# An antibody Fv against a resolvase-type recombinase

The target was a Hyphomonadaceae protein containing a resolvase/invertase-type recombinase catalytic domain.

Target sequence: MKSVNFCGQSGREFKFDRISPDSNWAAQQGIALFVAHTGFGWRIIRIVELDGRTDNVQPIWAWRDAQRYGARAVFFAQCDRILDRKTSIADLRSGLDPVCDTQRASRVA

Starting Fv: VH: QVQLQESGPGLVKPSQTLSLTCSFSGFPLNSLVIAIGWIRQPSGKGLEWLAYIDWADEKGYNPSLKSRLTISKDTSKNQVSLKITSVTAADTAVYFCARAFQGSIDYWGQGTLVTVSS VL: DIQMTQSTSSLSASVGDRVTITCRASQRIINILAWYQQKPGKAVKLLIYYADRLKSGVPSRFSGSGSGTDYTLTISSLQQEDFATYFCQQYFSDPTTFGQGTKLEIK

Here is the predicted structure of the unmutated complex.
């Protein structure tokens, strides 16, 4: 699995690993990025918190929804502390401006 | 401050290989969502995307030109290079280096004219 | 490949006019579209990304709209420096493709 960097608004680099969408990635504790390949690099579709709970199906539904917007790859960064996950997600979301946020979802349907 | 500067031969004879270099500064090539690539514009015509390369050495080529294109990078020199083999008059264009952020092009070079003529 | 069509190649307008430029995709691109401004002798500038998000530093008189296959760039009150060629780009799928451009001319 290749590790890659994504930058947040703060300028902090976050290291992510590309993982198979068919793996058990949703059972991990951390951050998932759902991304699409464009004709000019990669585009972030959605950023999702993973709490590691096996009975939490929300990440799987978020992945299926992101696929409707062209997502075909999952990137994962392990992050066991919930406060660190939320802080990192806010930084990443601000810096990456993903296509699937609440204000943008209706324009993509 | 982000800067992109193209350098090329100006004039190339038919059947030769066209080589272009983009020197970039003001940003590191260290994120998967940033790519550097090439776009051309023949005189009085539209823009045509050619190729890109990213931090992870992932590459993409315009399918209609793929057999003639090679893109590469030299991160120690902050350079991205494009080669186009077997050029013809149809390859006469202004060639732009471009930086993409998540697929849209947030910085363009000024362009360099390449003329293919015997 | 997704074809991008700007049906108007040239448009005449005066300073102060409201101008709209249109772009149509051959299939749905779900707002994954950018607008660019090109002037002779100058670097091309990004104006709008994701169909309606204004790039930092671009004047607020520029706006984008549209959905599905039909997209527009609007200049609400044309300024002297806005006379240029404008083109759209889809970056929804490989290969990325551009409209042919619309040249905005004085008068």
């Amino acid at each position: 699995m290749k590790s890659v960097n994504f930058c947040g608004q703060s300028g902090r680099e976050f290291k992510f690993d590309r993982i198979s969408p068919d793996s058990n990635w949703a059972a991990q504790q951390g951050i998932a990025l759902f991304v699409a390949h464009t004709g000019f690099g990669w585009r972030i579709i959605r950023i999702v918190e993973l709490d590691g709970r096996t009975d939490n199906v929300q990440p799987i539904w978020a992945w299926r929804d992101a696929q409707r917007y062209g997502a075909r790859a999952v990137f994962f960064a392990q992050c066991d502390r919930i406060l660190d996950r939320k802080t990192s997600i806010a930084d990443l979301r601000s810096g990456l401006d993903p296509v699937c946020d609440t204000q943008r979802a209706s324009r993509v349907a | 401050q982000v800067q992109l500067q193209e350098s090329g031969p100006g004039l190339v004879k038919p059947s030769q290989t066209l080589s272009l270099t983009c020197s970039f500064s003001g940003f590191p090539l260290n994120s998967l969502v940033i790519a550097i690539g090439w776009i051309r514009q023949p005189s009085g015509k539209g823009l045509e995307w050619l190729a890109y390369i990213d931090w992870a050495d992932e590459k993409g080529y315009n399918p209609s030109l793929k057999s003639r294109l090679t893109i590469s990078k030299d991160t120690s020199k902050n350079q991205v290079s494009l080669k186009i083999t077997s050029v013809t008059a149809a390859d006469t264009a202004v060639y732009f280096c471009a930086r993409a952020f998540q697929g849209s092009i947030d910085y363009w070079g000024q362009g360099t004219l390449v003329t293919v003529s015997s | 490949d997704i074809q991008m069509t700007q049906s108007t190649s040239s448009l005449s307008a005066s300073v102060g006019d409201r101008v709209t430029i249109t772009c149509r995709a051959s299939q749905r691109i779900i707002n994954i579209l950018a607008w660019y401004q090109q002037k002779p002798g100058k670097a091309v500038k990004l104006l709008i990304y994701y169909a309606d998000r204004l790039k930092s530093g671009v004047p607020s008189r520029f706006s984008g709209s549209g959905s599905g296959t039909d997209y527009t760039l609007t200049i609400s009150s044309l300024q002297q420096e806005d006379f240029a060629t404008y083109f759209c780009q889809q970056y929804f799928s490989d290969p990325t493709t551009f409209g042919q451009g619309t040249k905005l001319e004085i008068k």

The site comprised the target's G39–G41 loop and its flanking strands, the N-terminal strand around F6, and the stretch from G95 to C100. Binder residues carry a VH or VL label, and unlabelled residues belong to the target; numbering is sequential along each chain. All structures and binding effects here were computed, not measured. Each variant was compared with the reference, meaning the best design up to that point.

## VL CDR2 and VH CDR1

With VL D52Q, binding was predicted to be comparable to that of the starting Fv. The aspartate had formed a salt bridge with R107, whereas glutamine found no lasting partner. That ion pair apparently contributed little, and the reference stayed unchanged.

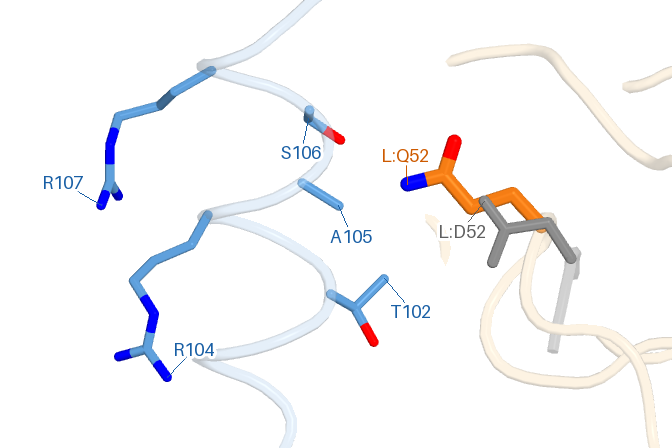
VL D52Q near R104 and R107, with the old side chain gray, the new one orange and target residues blue. Only one of the repeated predictions is pictured each time, with dashes for its possible hydrogen bonds; some don't hold up in repeat predictions, and the text doesn't count them.

Swapped into the reference, VH N30K and VL D52S did not appreciably alter modelled binding. The lysine gave up the asparagine's hydrogen bonds to N5 and E13 and only grazed E13, while the serine lost the R107 salt bridge. Neither was kept.

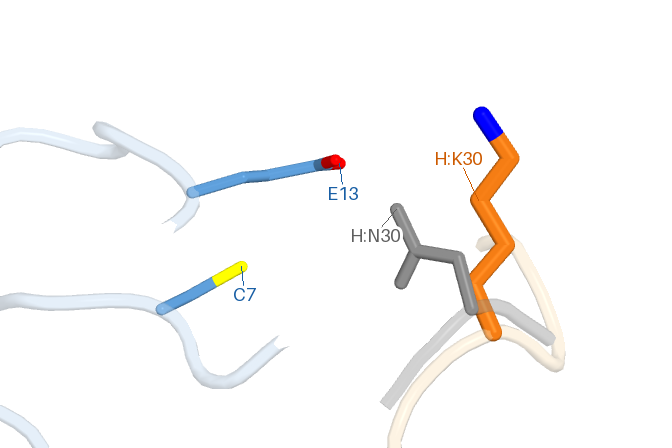
VH N30K beside C7 and E13.

## VH CDR3 and CDR2 around the central loop

Assessed together, VH Q102E and VH G103W fell far below the reference in predicted binding. The glutamine had hydrogen-bonded to the backbones of I44 and L96, and the glycine had sat close to T38, F40 and W42. The variant could not be placed reliably on the target. Crowding by the indole or a new negative charge near D97 could have been responsible, but I could not separate the two.

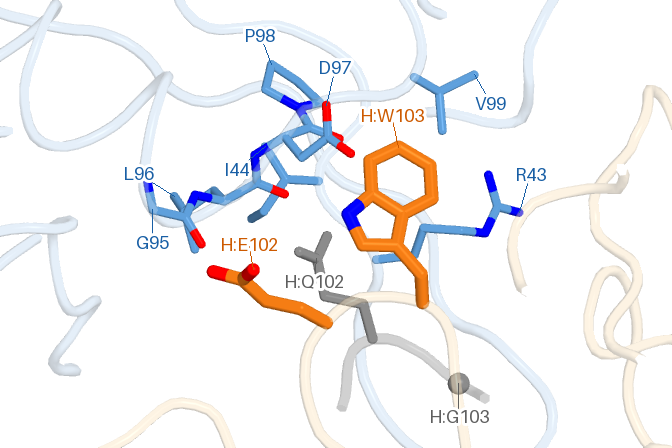
VH Q102E and VH G103W laid onto the reference pose, near R43, I44, L96 and D97.

VH Y52F left the computed hold on the target about as it was. Phenylalanine preserved the ring's contacts with H37, G39, F40 and G41 but lost the hydrogen bond to H37, suggesting that the hydroxyl was dispensable. The reference kept its tyrosine.

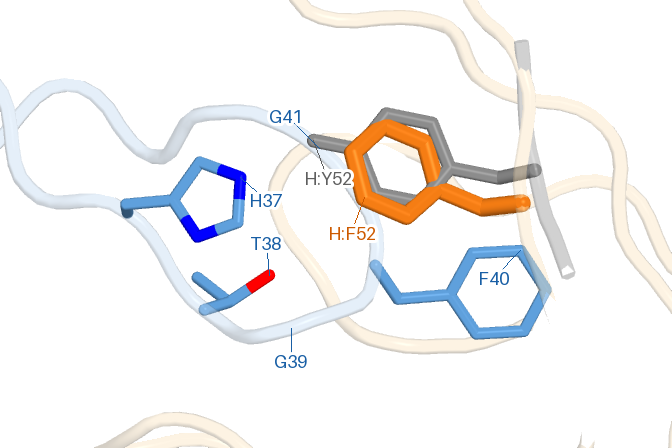
VH Y52F beside the target segment from H37 to G41.

## The strands and loop facing VH, and the VL flank

My read on VH V33H with VL Y91Q, from the prediction, was a probable loss in affinity. Valine had rested against F6 and I44; histidine reached only F6, and neighbouring VH L32 lost V4. The glutamine replaced the tyrosine's packing against R43 with a backbone hydrogen bond. Poorer packing at either position could have explained the loss, and both mutations were dropped.

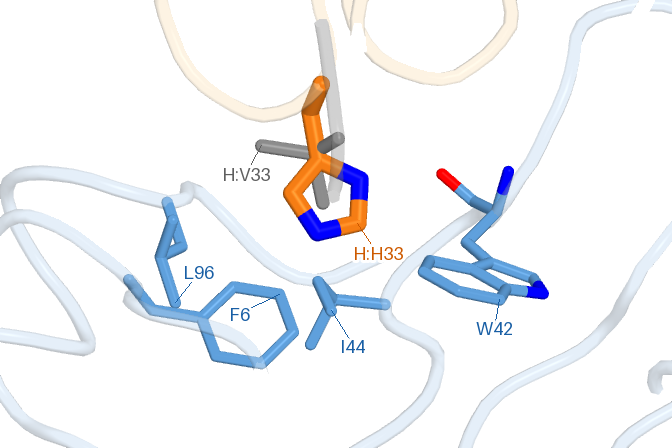
VH V33H among F6, W42, I44 and L96.

VH A98Q with VL S93F yielded a binder expected to grip about as firmly as the reference. Glutamine contacted F40, as alanine had, and neither residue at VL 93 engaged the target consistently. The pose shifted, with VH V33 reaching V4 and W42 as VH L32 lost V4. The pair was not retained.

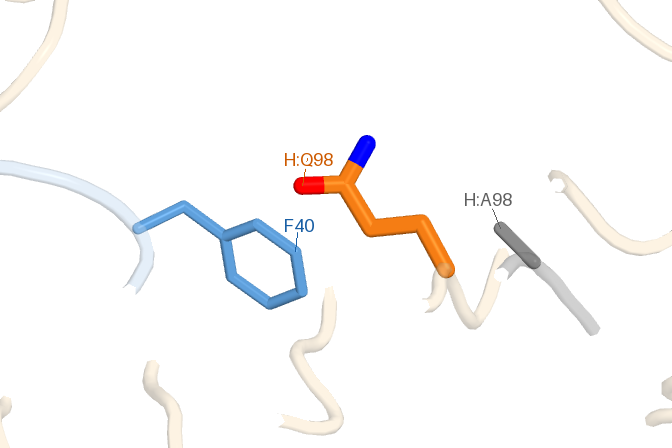
VH A98Q next to F40.

With VL R53I and VL S93W, predicted binding was again comparable. Isoleucine surrendered the arginine's salt bridge and hydrogen bond to D97, but also removed a positive charge close to R104. The tryptophan picked up G70. These effects may have offset one another, and the reference stood.

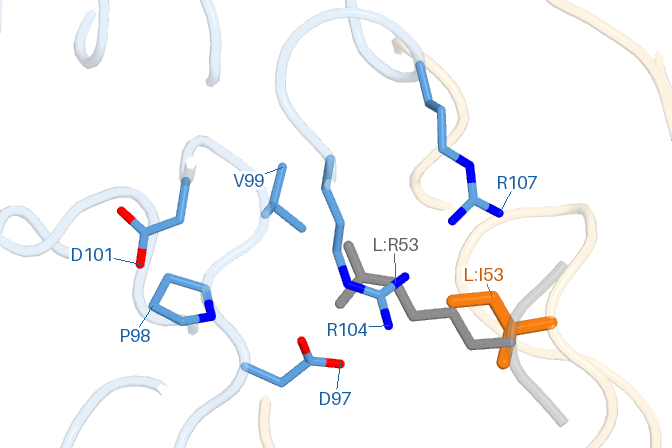
VL R53I near D97, V99 and R104.

Introduced together, VH G37H and VH Y52W made no real difference to computed binding. The histidine lay against F40, which glycine had scarcely reached, while VH A35 lost its contact with that ring. Tryptophan stayed against G39 and F40, exchanging the tyrosine's hydrogen bond to target H37 for one to the G39 backbone. Neither mutation went forward.

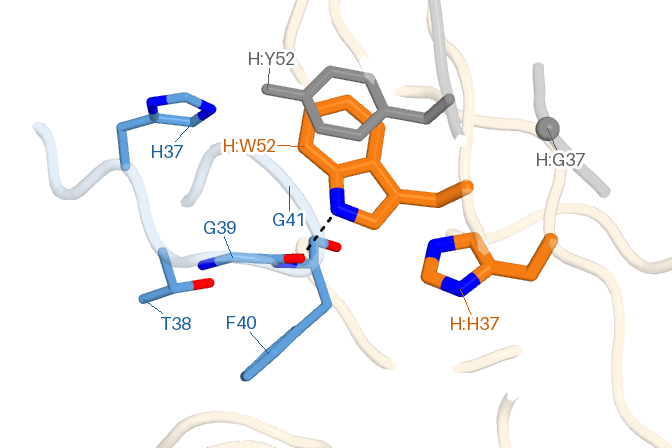
VH Y52W and VH G37H around target H37, G39 and F40.

The variant carrying VH I36V and VH F101I performed like the reference in the modelling and was set aside. Valine only brushed F40, as isoleucine had, and VH 101 lost its marginal contact with G95 and L96. There had apparently been little to lose at either position.

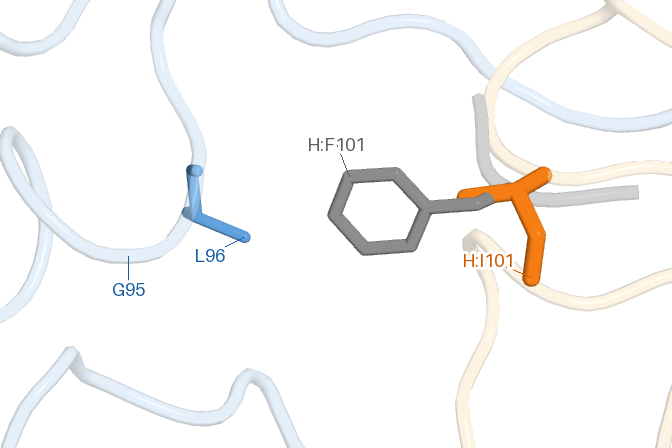
VH F101I near G95 and L96.

VH L32W left the predicted hold essentially unchanged. Tryptophan covered the same hydrophobic patch of V4, F6, W42 and F75, although the main-chain hydrogen bond with N5 disappeared. The patch seemed to accept extra bulk without rewarding it, and leucine stayed.

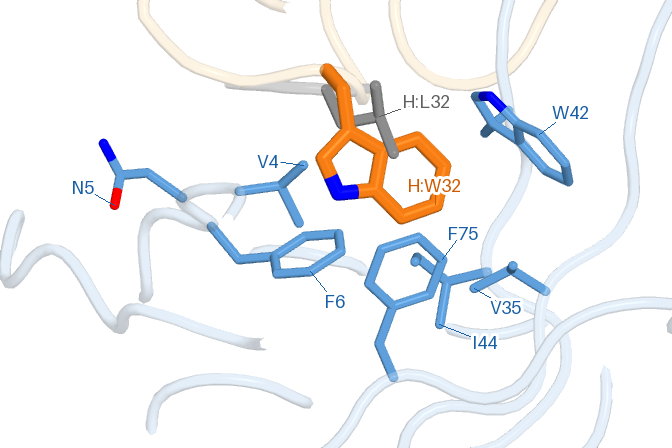
VH L32W against V4, N5, F6, W42 and F75.

## The pocket around F40 and its rim

I read VH G103S as a probable gain in computed affinity, and it became the reference. Where glycine had made only glancing contacts, serine formed main-chain hydrogen bonds with F40 and W42, nestled against F40 and R43, and hydrogen-bonded to R43. VL D94 also gained contacts with T38 and G39, although VH CDR1 lost hydrogen bonds to N5 and E13. A small polar residue plausibly suited this spot by adding a hydroxyl while letting the backbones approach closely.

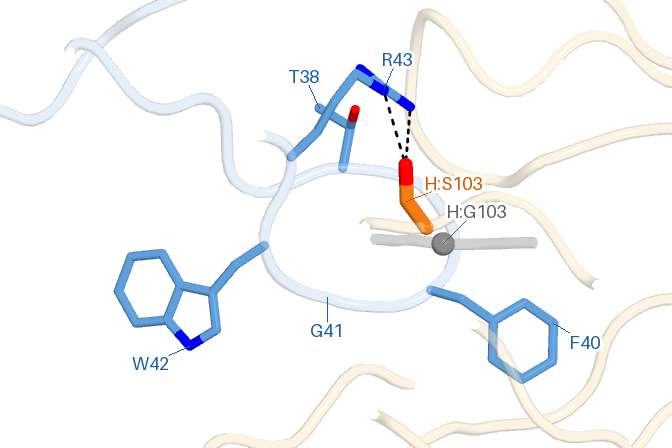
VH G103S among T38, F40, W42 and R43.

VH G37L yielded a binder predicted to grip far less firmly than this new reference. Leucine reached F40, but VH I39 lost that ring, VH Y52 lost G41, and VH S103 lost its hydrogen bond to R43. I suspected that the branched side chain had disturbed the seating of the target loop.

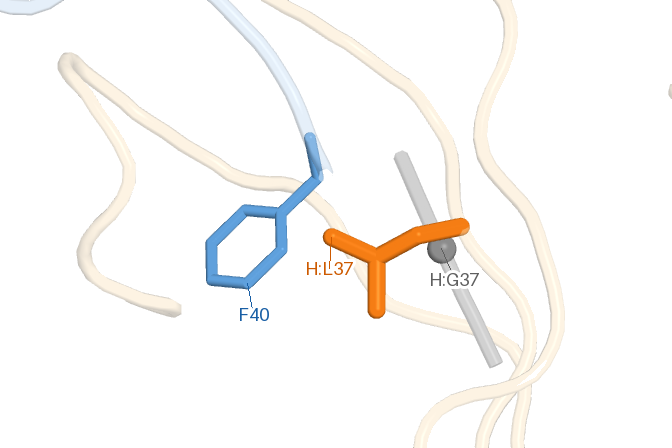
VH G37L next to F40.

With VL D94F, binding was expected to be much poorer. Aspartate had touched T38 and hydrogen-bonded to the G39 backbone. Phenylalanine spread across H37, T38 and G39 without that bond, and the bond between VH S103 and R43 went too. Broader nonpolar contact was apparently a poor substitute for these polar interactions.

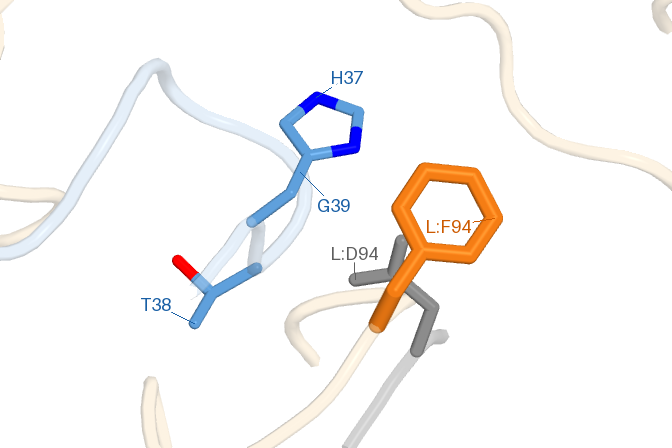
VL D94F beside H37, T38 and G39.

Swapped into the reference, VH Q102N and VH I105P boosted predicted binding, and both were carried forward. The shorter amide kept the hydrogen bonds to the I44 and L96 backbones while its packing moved from those residues to R43. Proline, like isoleucine, lay against F40, and VH S103 gained a hydrogen bond to the T38 backbone and contact with G41. Proline may have stiffened the loop, or asparagine may have fitted more snugly; neither was tested alone.

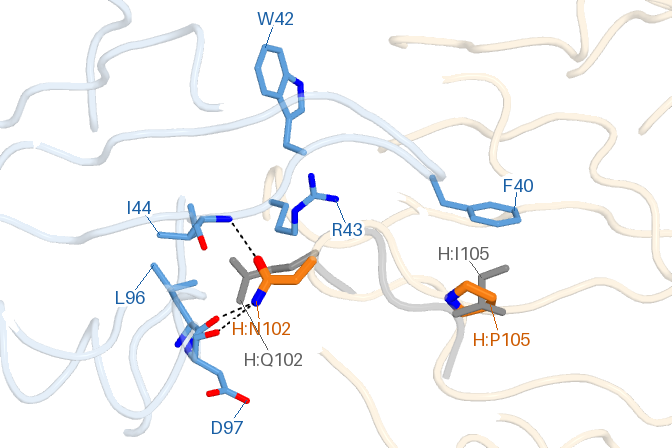
VH Q102N and VH I105P with F40, R43, I44 and L96.

## The N-terminal strand and the pocket floor

Assessed as a pair, VH W55Q and VL Y49N roughly matched the reference in computed binding and were not adopted. Glutamine lost the tryptophan's contact with V4 and merely skimmed N5, while asparagine lost the tyrosine's packing and hydrogen bond with D97. Either these aromatics mattered little, or new contacts elsewhere with E13, C7 and R104 compensated.

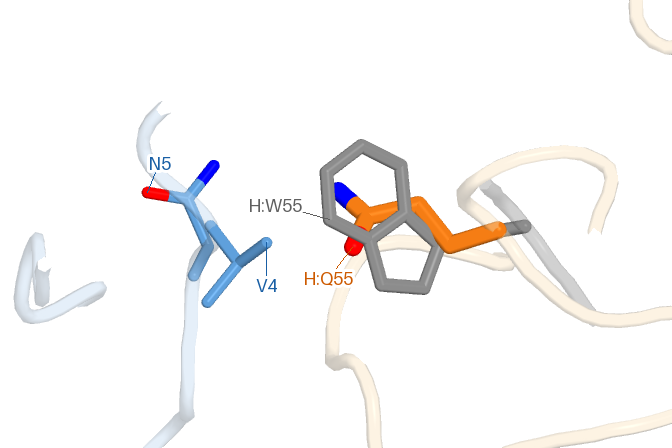
VH W55Q near V4 and N5.

VH G37I left the modelled hold far looser. Like leucine, isoleucine met F40 at the expense of VH I39, and this time VH L32 lost its main-chain bond with N5. Size alone seemed an insufficient explanation, since histidine had been tolerated, albeit alongside VH Y52W and before CDR3 changed. A branched aliphatic shape may have fitted against F40 less readily than a flat ring.

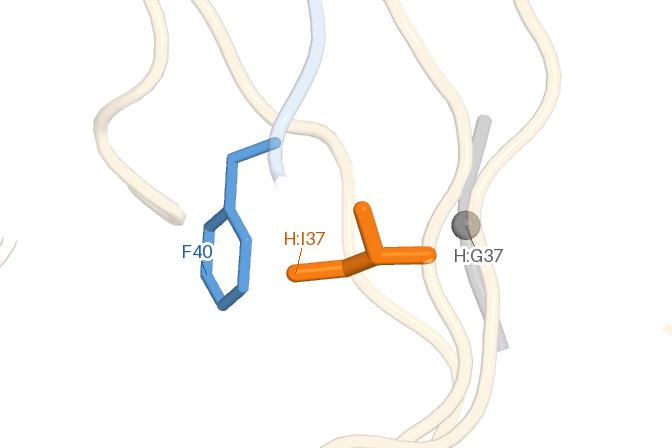
VH G37I next to F40.

My read on VH S31D with VH W55V was a probable gain in predicted affinity, and both were kept. Serine had only skirted N5, F6 and C7, whereas aspartate settled against F6 and C7 and hydrogen-bonded to the C7 backbone. Valine gave up the tryptophan's contact with V4 and made no stable replacement. A carboxylate suits an exposed backbone NH, but removing the bulky indole may also have helped.

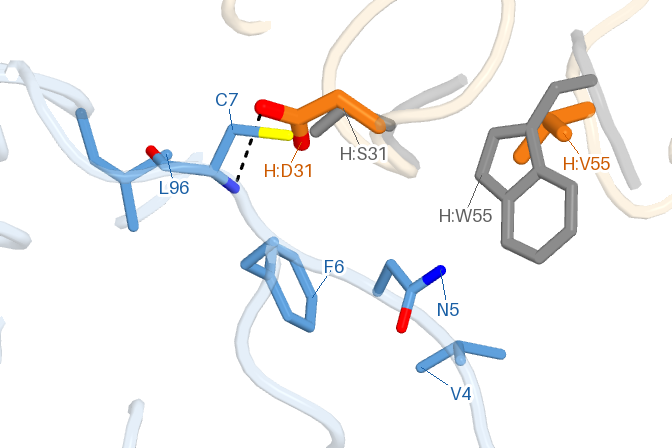
VH S31D and VH W55V with V4, N5, F6 and C7.

## The whole interface

The best design combined VH S31D, VH W55V, VH Q102N, VH G103S and VH I105P with an unchanged VL. It was predicted to bind far better than the start, with a confidently modelled interface.

Final Fv: VH: QVQLQESGPGLVKPSQTLSLTCSFSGFPLNDLVIAIGWIRQPSGKGLEWLAYIDVADEKGYNPSLKSRLTISKDTSKNQVSLKITSVTAADTAVYFCARAFNSSPDYWGQGTLVTVSS VL: DIQMTQSTSSLSASVGDRVTITCRASQRIINILAWYQQKPGKAVKLLIYYADRLKSGVPSRFSGSGSGTDYTLTISSLQQEDFATYFCQQYFSDPTTFGQGTKLEIK

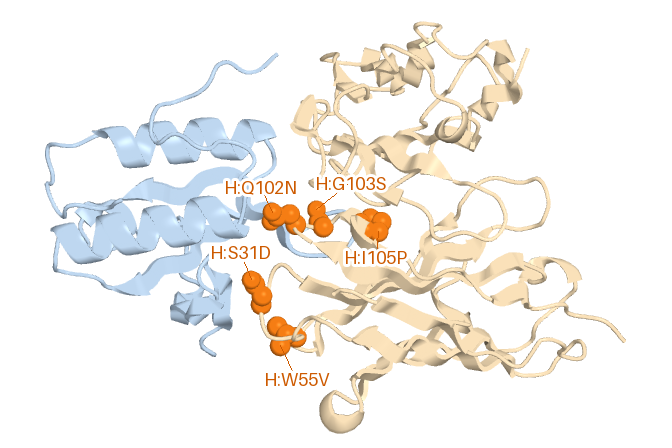
The final complex, with the target pale blue, the binder pale orange and side chains that differ from the start as orange spheres.

The predictions favored a binder that enclosed F40 with nonpolar and aromatic residues at VH 39, 49, 52, 100 and 105 while hydrogen-bonding to the nearby target backbone. The clearest preferences were for serine at VH 103 and for aspartate over phenylalanine at VL 94. Asparagine at VH 102 with proline at VH 105, and aspartate at VH 31 with valine at VH 55, were favored as pairs. Hydrophobic residues at VH 32 and 33 covered the patch around F6, whereas the VL CDR2 salt bridges appeared replaceable.

The modelling argued against leucine or isoleucine in place of glycine at VH 37, against VH E102 combined with VH W103, and against VH H33 combined with VL Q91. Around the central loop, it favored compact polar residues that paired with the target's backbone over added hydrophobic bulk.